# Side-chain swaps in a nanobody against emfourin

The starting design is a nanobody (VHH) modelled against emfourin, a protealysin inhibitor from Aureibaculum, with all three CDR loops and part of the framework facing the target.

Target sequence: MFYNIHISGGFANIQREYEGKLDIDIQQKENLKKVLNNPNLVNENKNLTDAFVYDVKLNIDGKIYGATFNESTIPQEIVNLVDEIEKSTT

Starting nanobody: QVQLVESGGGLVQAGGSLRLSCAASERTGRVVEMGWFRQAPGKEREFVAAINLIVRMTDYADSVKGRFTISRDNNKNTISLQMNSLKPEDTAVYYCAARVLYEDGGTPYFKIHWGQGTQVTVSS

In silico complex, binder last:
């Protein structure tokens, strides 16, 4: 799987990008496809200014999946993926 | 109400170390970011360090990179700031901050909560 994830915002108004590839099992692939095909919210809520924004793009088996999340909408599957990427790139 | 309790401030000689801690009390929201700010007399409050509690992402002011380390305690609502190689310029009141996500009738909003501050004094 190929990923491009951009994270921005917070106290320091940071910009951080994760780009690379990660081998994941078929169950995790299916879970990620589900959460990216059915995003609940784009970042349009004015009450969340300065919140972290998570712009996620995945290439899974040659198909592109993407969505934008904030702190109230980010699925646990995406949180787990970012944590796994952090561990693999250190 | 969220309350932040800071500890670990004090007086130290230049080149020394201090460890600050900040614990968040029980609350109804979700803590999404915690961090440290500082204010020296006659200066504006400045960012020191923060941790994103969702994806464990950390960030630092340039003036403290390599000397300060923010970490999350095994208890989920506690952070620490390890301050090494302290300089007189680090003298300030250090404030813990927490950004908390609330939902009011399904409408999300956030609020920043501040501690009372702890004095750090670095003597030359």
């Amino acid at each position: 799987m190929f990923y491009n994830i951009h994270i921005s915002g917070g106290f320091a108004n940071i910009q951080r990008e994760y780009e690379g590839k990660l081998d994941i099992d078929i169950q995790q692939k299916e879970n990620l496809k589900k959460v990216l095909n059915n995003p609940n919210l784009v970042n349009e809520n004015k009450n969340l200014t300065d919140a972290f924004v998570y712009d996620v793009k995945l290439n899974i088996d040659g198909k592109i999946y993407g969505a934008t999340f904030n702190e109230s909408t980010i699925p646990q599957e995406i949180v787990n993926l970012v944590d796994e990427i952090e561990k693999s790139t250190t | 109400q969220v309350q932040l309790v800071e500890s670990g401030g004090g007086l130290v000689q230049a080149g020394g170390s201090l460890r600050l801690s900040c614990a968040a009390s029980e609350r109804t929201g979700r803590v999404v970011e915690m961090g440290w700010f500082r204010q020296a007399p006659g200066k504006e409050r400045e960012f020191v360090a923060a941790i994103n509690l969702i994806v464990r992402m950390t960030d630092y002011a340039d003036s403290v990179k390599g000397r300060f380390t923010i970490s999350r305690d095994n208890n989920k609502n506690t952070i620490s700031l390890q301050m090494n190689s302290l300089k007189p310029e680090d003298t300030a009141v250090y404030y813990c901050a927490a950004r908390v996500l609330y939902e009011d009738g399904g409408t999300p909003y956030f609020k920043i909560h501040w501690g009372q501050g702890t004095q750090v004094t670095v003597s030359s």

Residues are numbered sequentially along each chain, not by an antibody scheme. All structures and binding outcomes here are computed, not measured at the bench.

The target's loop residue F11 nestles among the nanobody's E33, F37, F47, A50, A97, R99 and I112. CDR2 covers a largely hydrophobic patch that includes target I7, I14, F52, Y54, V79 and V82. CDR1 reaches target E71, while CDR3 lies across target N45, L48 and S72. Each mutant is built on and compared with the parent sequence, meaning the best design so far.

## 1. V32I + T58V + A97H + P108D

The mutant V32I + T58V + A97H + P108D comes out far behind in the prediction. In the parent, A97 rests against target F11, and P108 against target N45, L48 and S72. Histidine may crowd the first site and aspartate may suit the second poorly, but the mutant cannot be placed reliably, so the cause stays open.

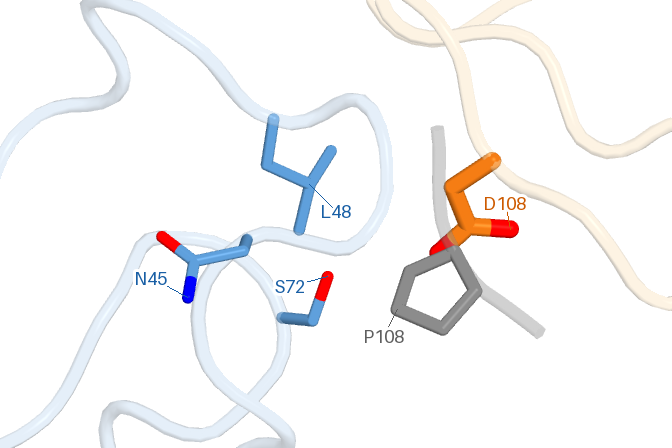
P108D beside target N45, L48 and S72, with the old side chain gray, the new one orange and target residues blue. Here and below, any dashes link polar atoms that lie close in one sampled model; the text follows the consensus of the predictions, so the two can differ.

## 2. N52I + I54G + T58Y + T107Y

Predicted affinity is much lower with N52I + I54G + T58Y + T107Y. Isoleucine cannot make N52's hydrogen bond to target Y54, and glycine gives up most of I54's packing against target E71 and V79. Either loss could matter. Y58 keeps the backbone hydrogen bond to target R16, and Y107 stays peripheral.

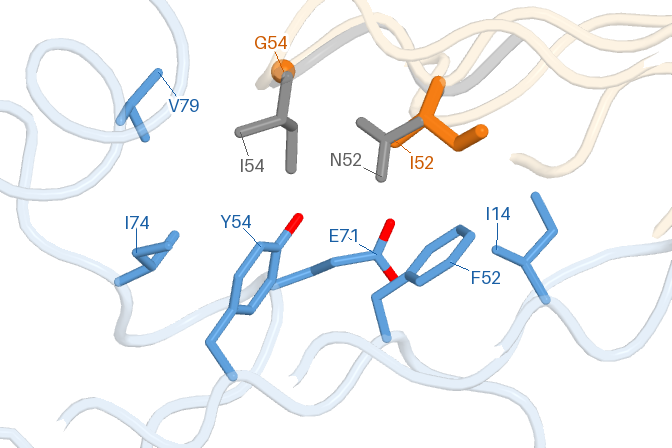
N52I and I54G with target I14, F52, Y54, E71, I74 and V79.

## 3. M34F + G35E

With M34F + G35E, the nanobody is predicted to bind far more weakly. Both original residues only graze target F11, and the mutant yields no dependable complex. A charge beside the F11 pocket may be costly, or phenylalanine may disturb the nanobody's core, where this methionine usually points.

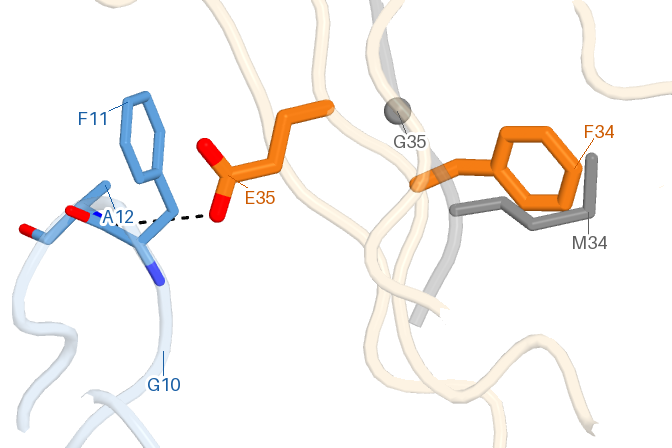
G35E and M34F near target G10, F11 and A12.

## 4. G35H + V55N

G35H + V55N also falls far behind in the prediction. Its binding position is uncertain, so only the parent offers clues. Histidine adds bulk near target F11, while asparagine puts a polar amide where V55 meets the hydrophobic surfaces of target Y54 and V82.

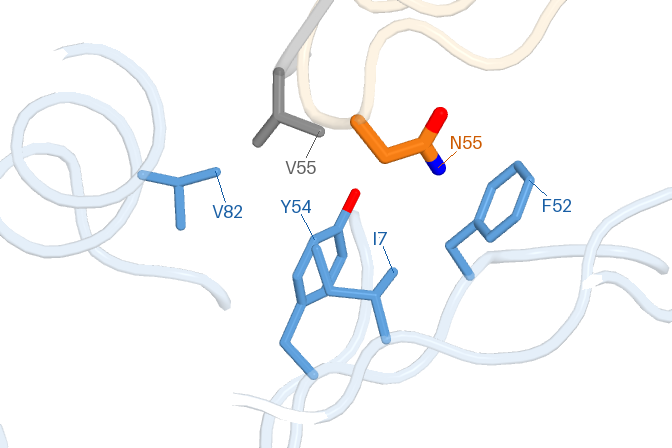
V55N with target I7, F52, Y54 and V82.

## 5. M34E + N52I + T58E + P108L

Combining M34E + N52I + T58E + P108L lowers predicted affinity. Position 52 again loses its hydrogen bond to target Y54, and L108 retains target L48 but lets go of N45 and S72. The nanobody's R30 also loses its bond to the target E71 backbone. No single swap can be blamed.

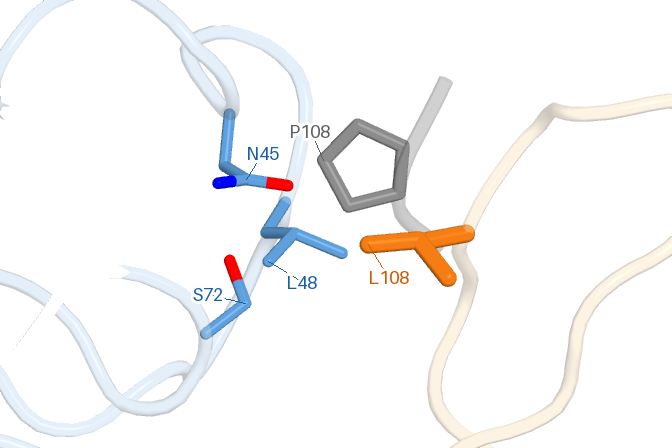
P108L alongside target N45, L48 and S72.

## 6. Y109N

Y109N leaves predicted affinity about the same. Tyrosine only brushes target N47 and L48, and asparagine still brushes L48, so the ring seems to contribute little in this parent. The swap is not kept.

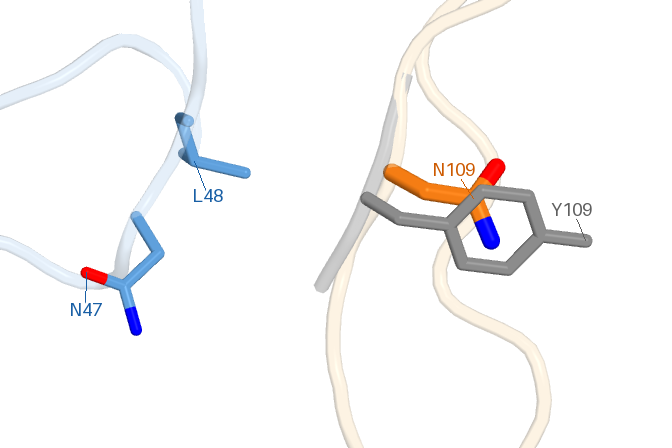
Y109N next to target N47 and L48.

## 7. E33Y + A97I

The pair E33Y + A97I comes out behind in the prediction. Y33 still contacts target G10, F11 and F52, and I97 still meets F11, but the glutamate's hydrogen bond to the F11 backbone disappears, as does R30's bond to target E71. Extra hydrophobic bulk apparently does not make up for these polar contacts.

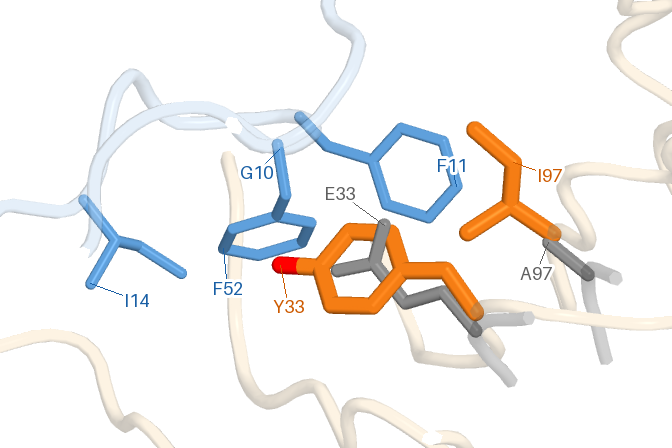
E33Y and A97I with target G10, F11, I14 and F52.

## 8. F110T

The F110T mutant is predicted to bind more tightly and becomes the parent sequence. Both side chains lie against target L48, so the contacts do not explain the gain. A small, polar threonine may simply sit more comfortably beside the target's mostly polar N47 to D50 loop.

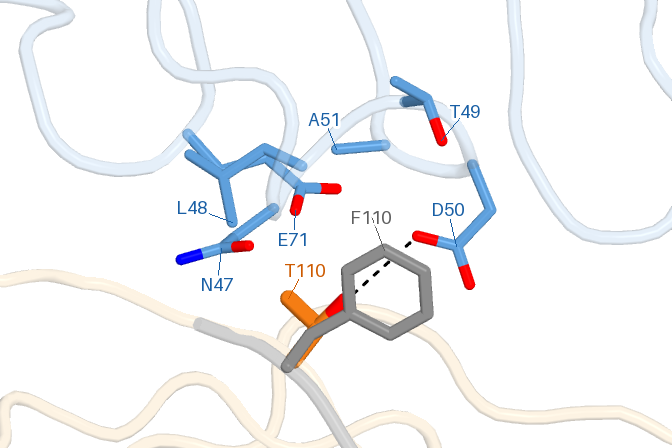
F110T with target N47, L48, T49, D50, A51 and E71.

## 9. E33D + V55A

Predicted affinity drops sharply with E33D + V55A. Aspartate keeps the charge but appears too short to hydrogen bond with the target F11 backbone. Alanine leaves only faint contact where V55 fits against target Y54, V79 and V82. A new salt bridge from R56 to target D83 does not rescue the pair.

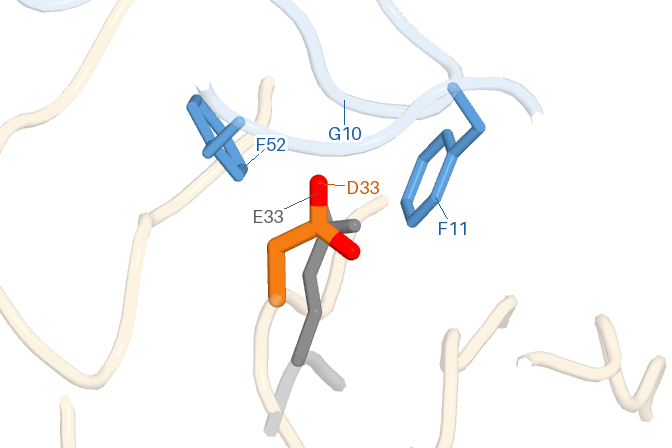
E33D near target G10, F11 and F52.

## 10. G35Y

On its own, G35Y puts the nanobody far behind in the prediction. Tyrosine gains contact with target F11, but the nanobody's E33, A97 and R99 all lose their packing against that residue. Glycine probably leaves the room that F11 needs, which also fits the poor results for mutants containing G35E or G35H.

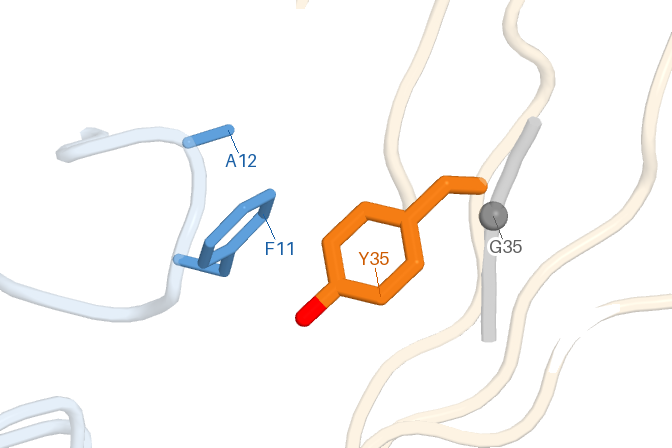
G35Y beside target F11 and A12.

## 11. N52W + L101N

Much weaker binding is predicted for N52W + L101N. Tryptophan reaches target I7, I14 and F52 but drops the hydrogen bond to Y54, and the nanobody's M57 loses I14 and F52, suggesting competition for one surface. N101 trades leucine's packing against target E71 and S72 for a hydrogen bond to E71.

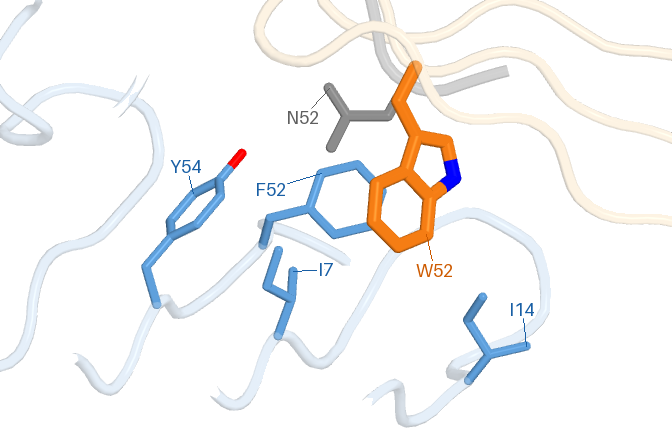
N52W with target I7, I14, F52 and Y54.

## 12. R56I + I112T

R56I + I112T comes out ahead in the prediction, and both swaps join the parent sequence. R56 holds a positive charge near target K87. Isoleucine removes that likely repulsion, settles against the target helix at D83, E86 and K87, and hydrogen bonds to D83 through its backbone. T112 preserves contact with target F11, and E103 gains a hydrogen bond to target S72. Position 56 offers a plausible explanation, though neither swap is tested alone.

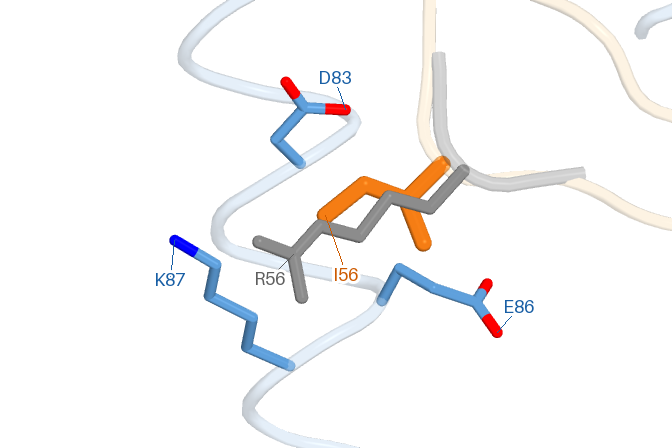
R56I facing target D83, E86 and K87.

## 13. N52S + I54V + T107D + T112D

Predicted affinity is higher with N52S + I54V + T107D + T112D, so all four are carried forward. Direct contacts hardly explain this: S52 lacks the hydrogen bond to target Y54, V54 and D112 touch the target only lightly, and D107 has no lasting contact. The nanobody's R99 exchanges its salt bridge with target E71 for a hydrogen bond to the target D50 backbone, so the loops may have settled into a better arrangement.

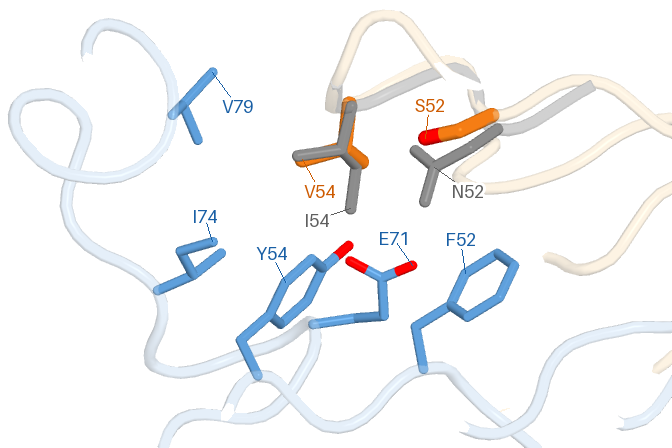
I54V and N52S with target F52, Y54, E71, I74 and V79.

## 14. V32F + I56L + E103D + T110I

The mutant V32F + I56L + E103D + T110I is predicted to bind much more weakly. In the current parent, T110 hydrogen bonds to the target N47 backbone through both its own backbone and its hydroxyl. I110 loses these bonds, and the shorter D103 no longer reaches target S72. L56 preserves the helix contacts and F32 adds packing, which makes the polar losses the likelier cause.

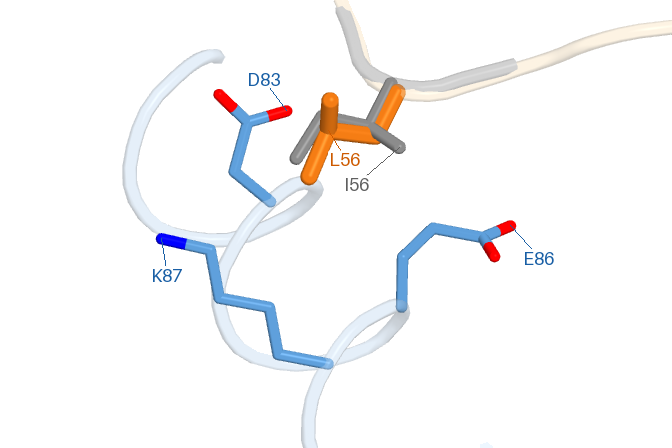
I56L beside target D83, E86 and K87.

## 15. V32R + M57F

V32R + M57F lands far behind in the prediction. F57 meets the same target residues as methionine, and R32 hydrogen bonds to the target E71 backbone while R30 stops doing so. Nearby, V55 loses target Y54 and I56 loses target E86. A rigid ring in place of flexible methionine may push CDR2 out of position.

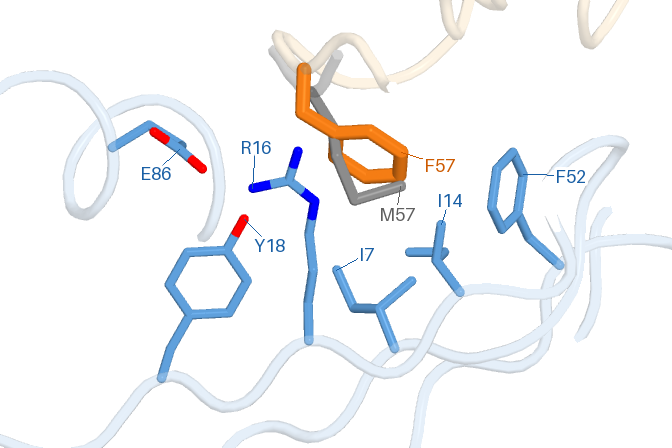
M57F among target I7, I14, R16, Y18, F52 and E86.

## 16. A50T

The prediction is essentially unchanged by A50T, and the parent keeps its alanine. Both residues contact target F11, so this wall of the pocket seems to accept a slightly larger side chain without benefiting from it.

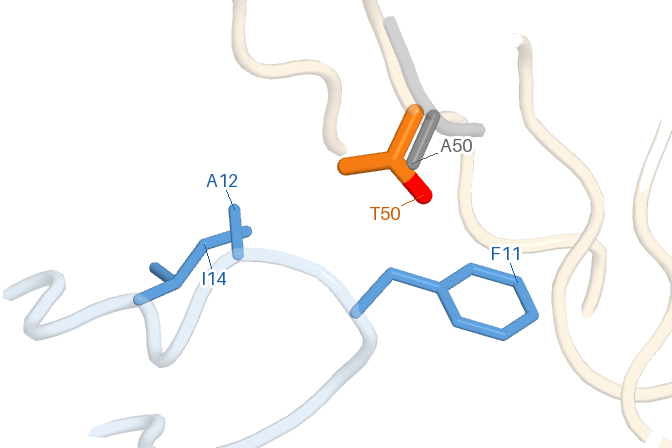
A50T with target F11, A12 and I14.

## 17. S52A + T110N

For S52A + T110N, predicted affinity is far lower. N110 hydrogen bonds to the backbone of target T49 instead of N47. A52 sits closer to target F52, but I56 loses target D83 and E86, and D112 approaches the like charge of target D50. These modest swaps appear to shift the interface well beyond their own sites.

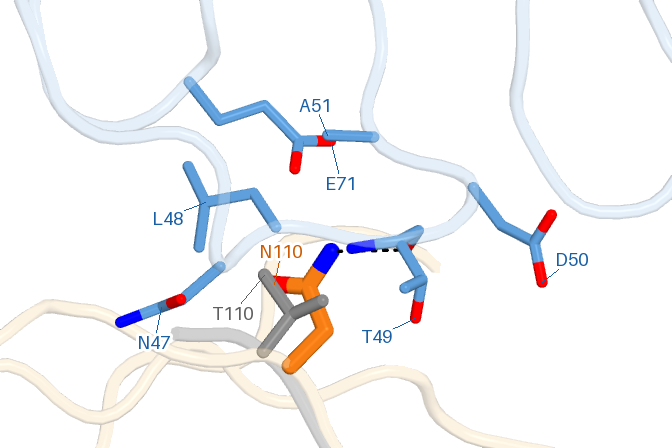
T110N with target N47, L48, T49, D50, A51 and E71.

## 18. R30L + A98R + Y109A + D112E

The prediction places R30L + A98R + Y109A + D112E far behind the parent. Leucine cannot supply R30's hydrogen bond to the target E71 backbone, and alanine gives up the packing that Y109 now makes with target N47. I56 also loses its packing along the target helix. R98 and E112 only skim target F11, though they could act indirectly.

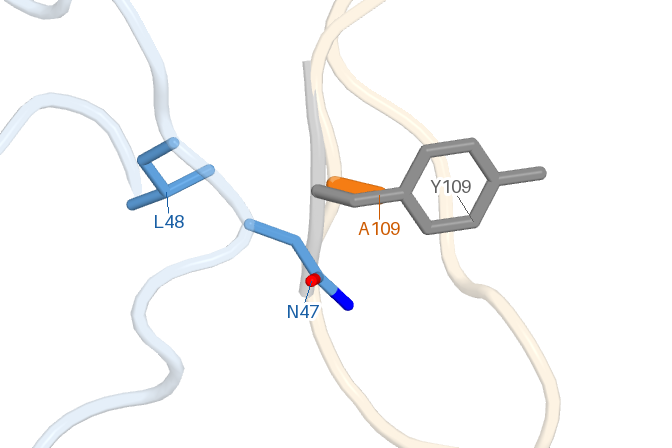
Y109A near target N47 and L48.

## 19. D59S

D59S comes out about level in the prediction and is not adopted. Aspartate contacts target I14 and forms a salt bridge with target R16. Serine hydrogen bonds to R16 instead, which suggests that a neutral polar partner is enough here.

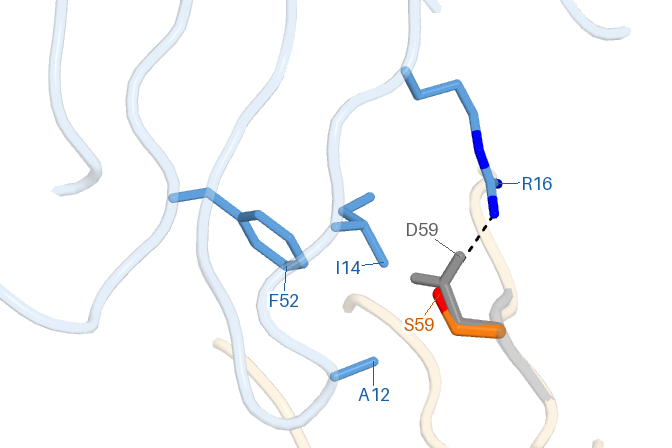
D59S with target A12, I14, R16 and F52.

## The resulting design and what emfourin favors

The best design is mutant 13, which carries N52S + I54V + R56I + T107D + F110T + I112D relative to the start. Its predicted affinity is far higher than the starting design's, and its interface is modelled with confidence.

Final nanobody: QVQLVESGGGLVQAGGSLRLSCAASERTGRVVEMGWFRQAPGKEREFVAAISLVVIMTDYADSVKGRFTISRDNNKNTISLQMNSLKPEDTAVYYCAARVLYEDGGDPYTKDHWGQGTQVTVSS

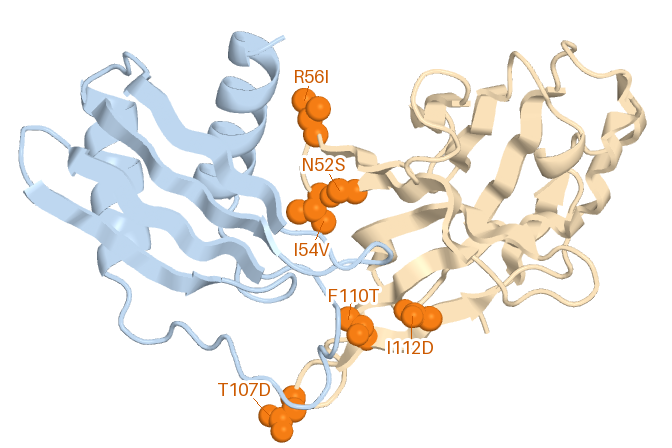
The final complex, with the target pale blue, the nanobody pale orange and side chains that differ from the start as orange spheres.

The predictions favor a roomy pocket for target F11, lined by the nanobody's F37, F47, A50, A97 and R99. Glycine at 35 appears to keep it open, and glutamate at 33 has the reach to bond with the target backbone. Threonine is tolerated at 50.

In CDR2, they favor aliphatic side chains: V55 against target Y54, V79 and V82, I56 along the target helix, and flexible M57 over target I7, I14 and F52. The smaller S52 and V54 do well as part of a group, and position 59 can meet target R16 with either aspartate or serine.

Elsewhere, the favored design uses well-placed hydrogen bonds, from R30, R99 and T110 to the target backbone at E71, D50 and N47 respectively, and from E103 to target S72. The nanobody's V32, L101 and P108 add packing around these sites.

The predictions argue against bulk at nanobody position 35 and, less directly, against shortening E33, V55 or E103, crowding M57, or placing a positive charge beside target K87. Those latter lessons come from combined swaps and remain inferences. Repeatedly, a mutant that gains a contact while displacing its neighbours' contacts is predicted to bind more weakly.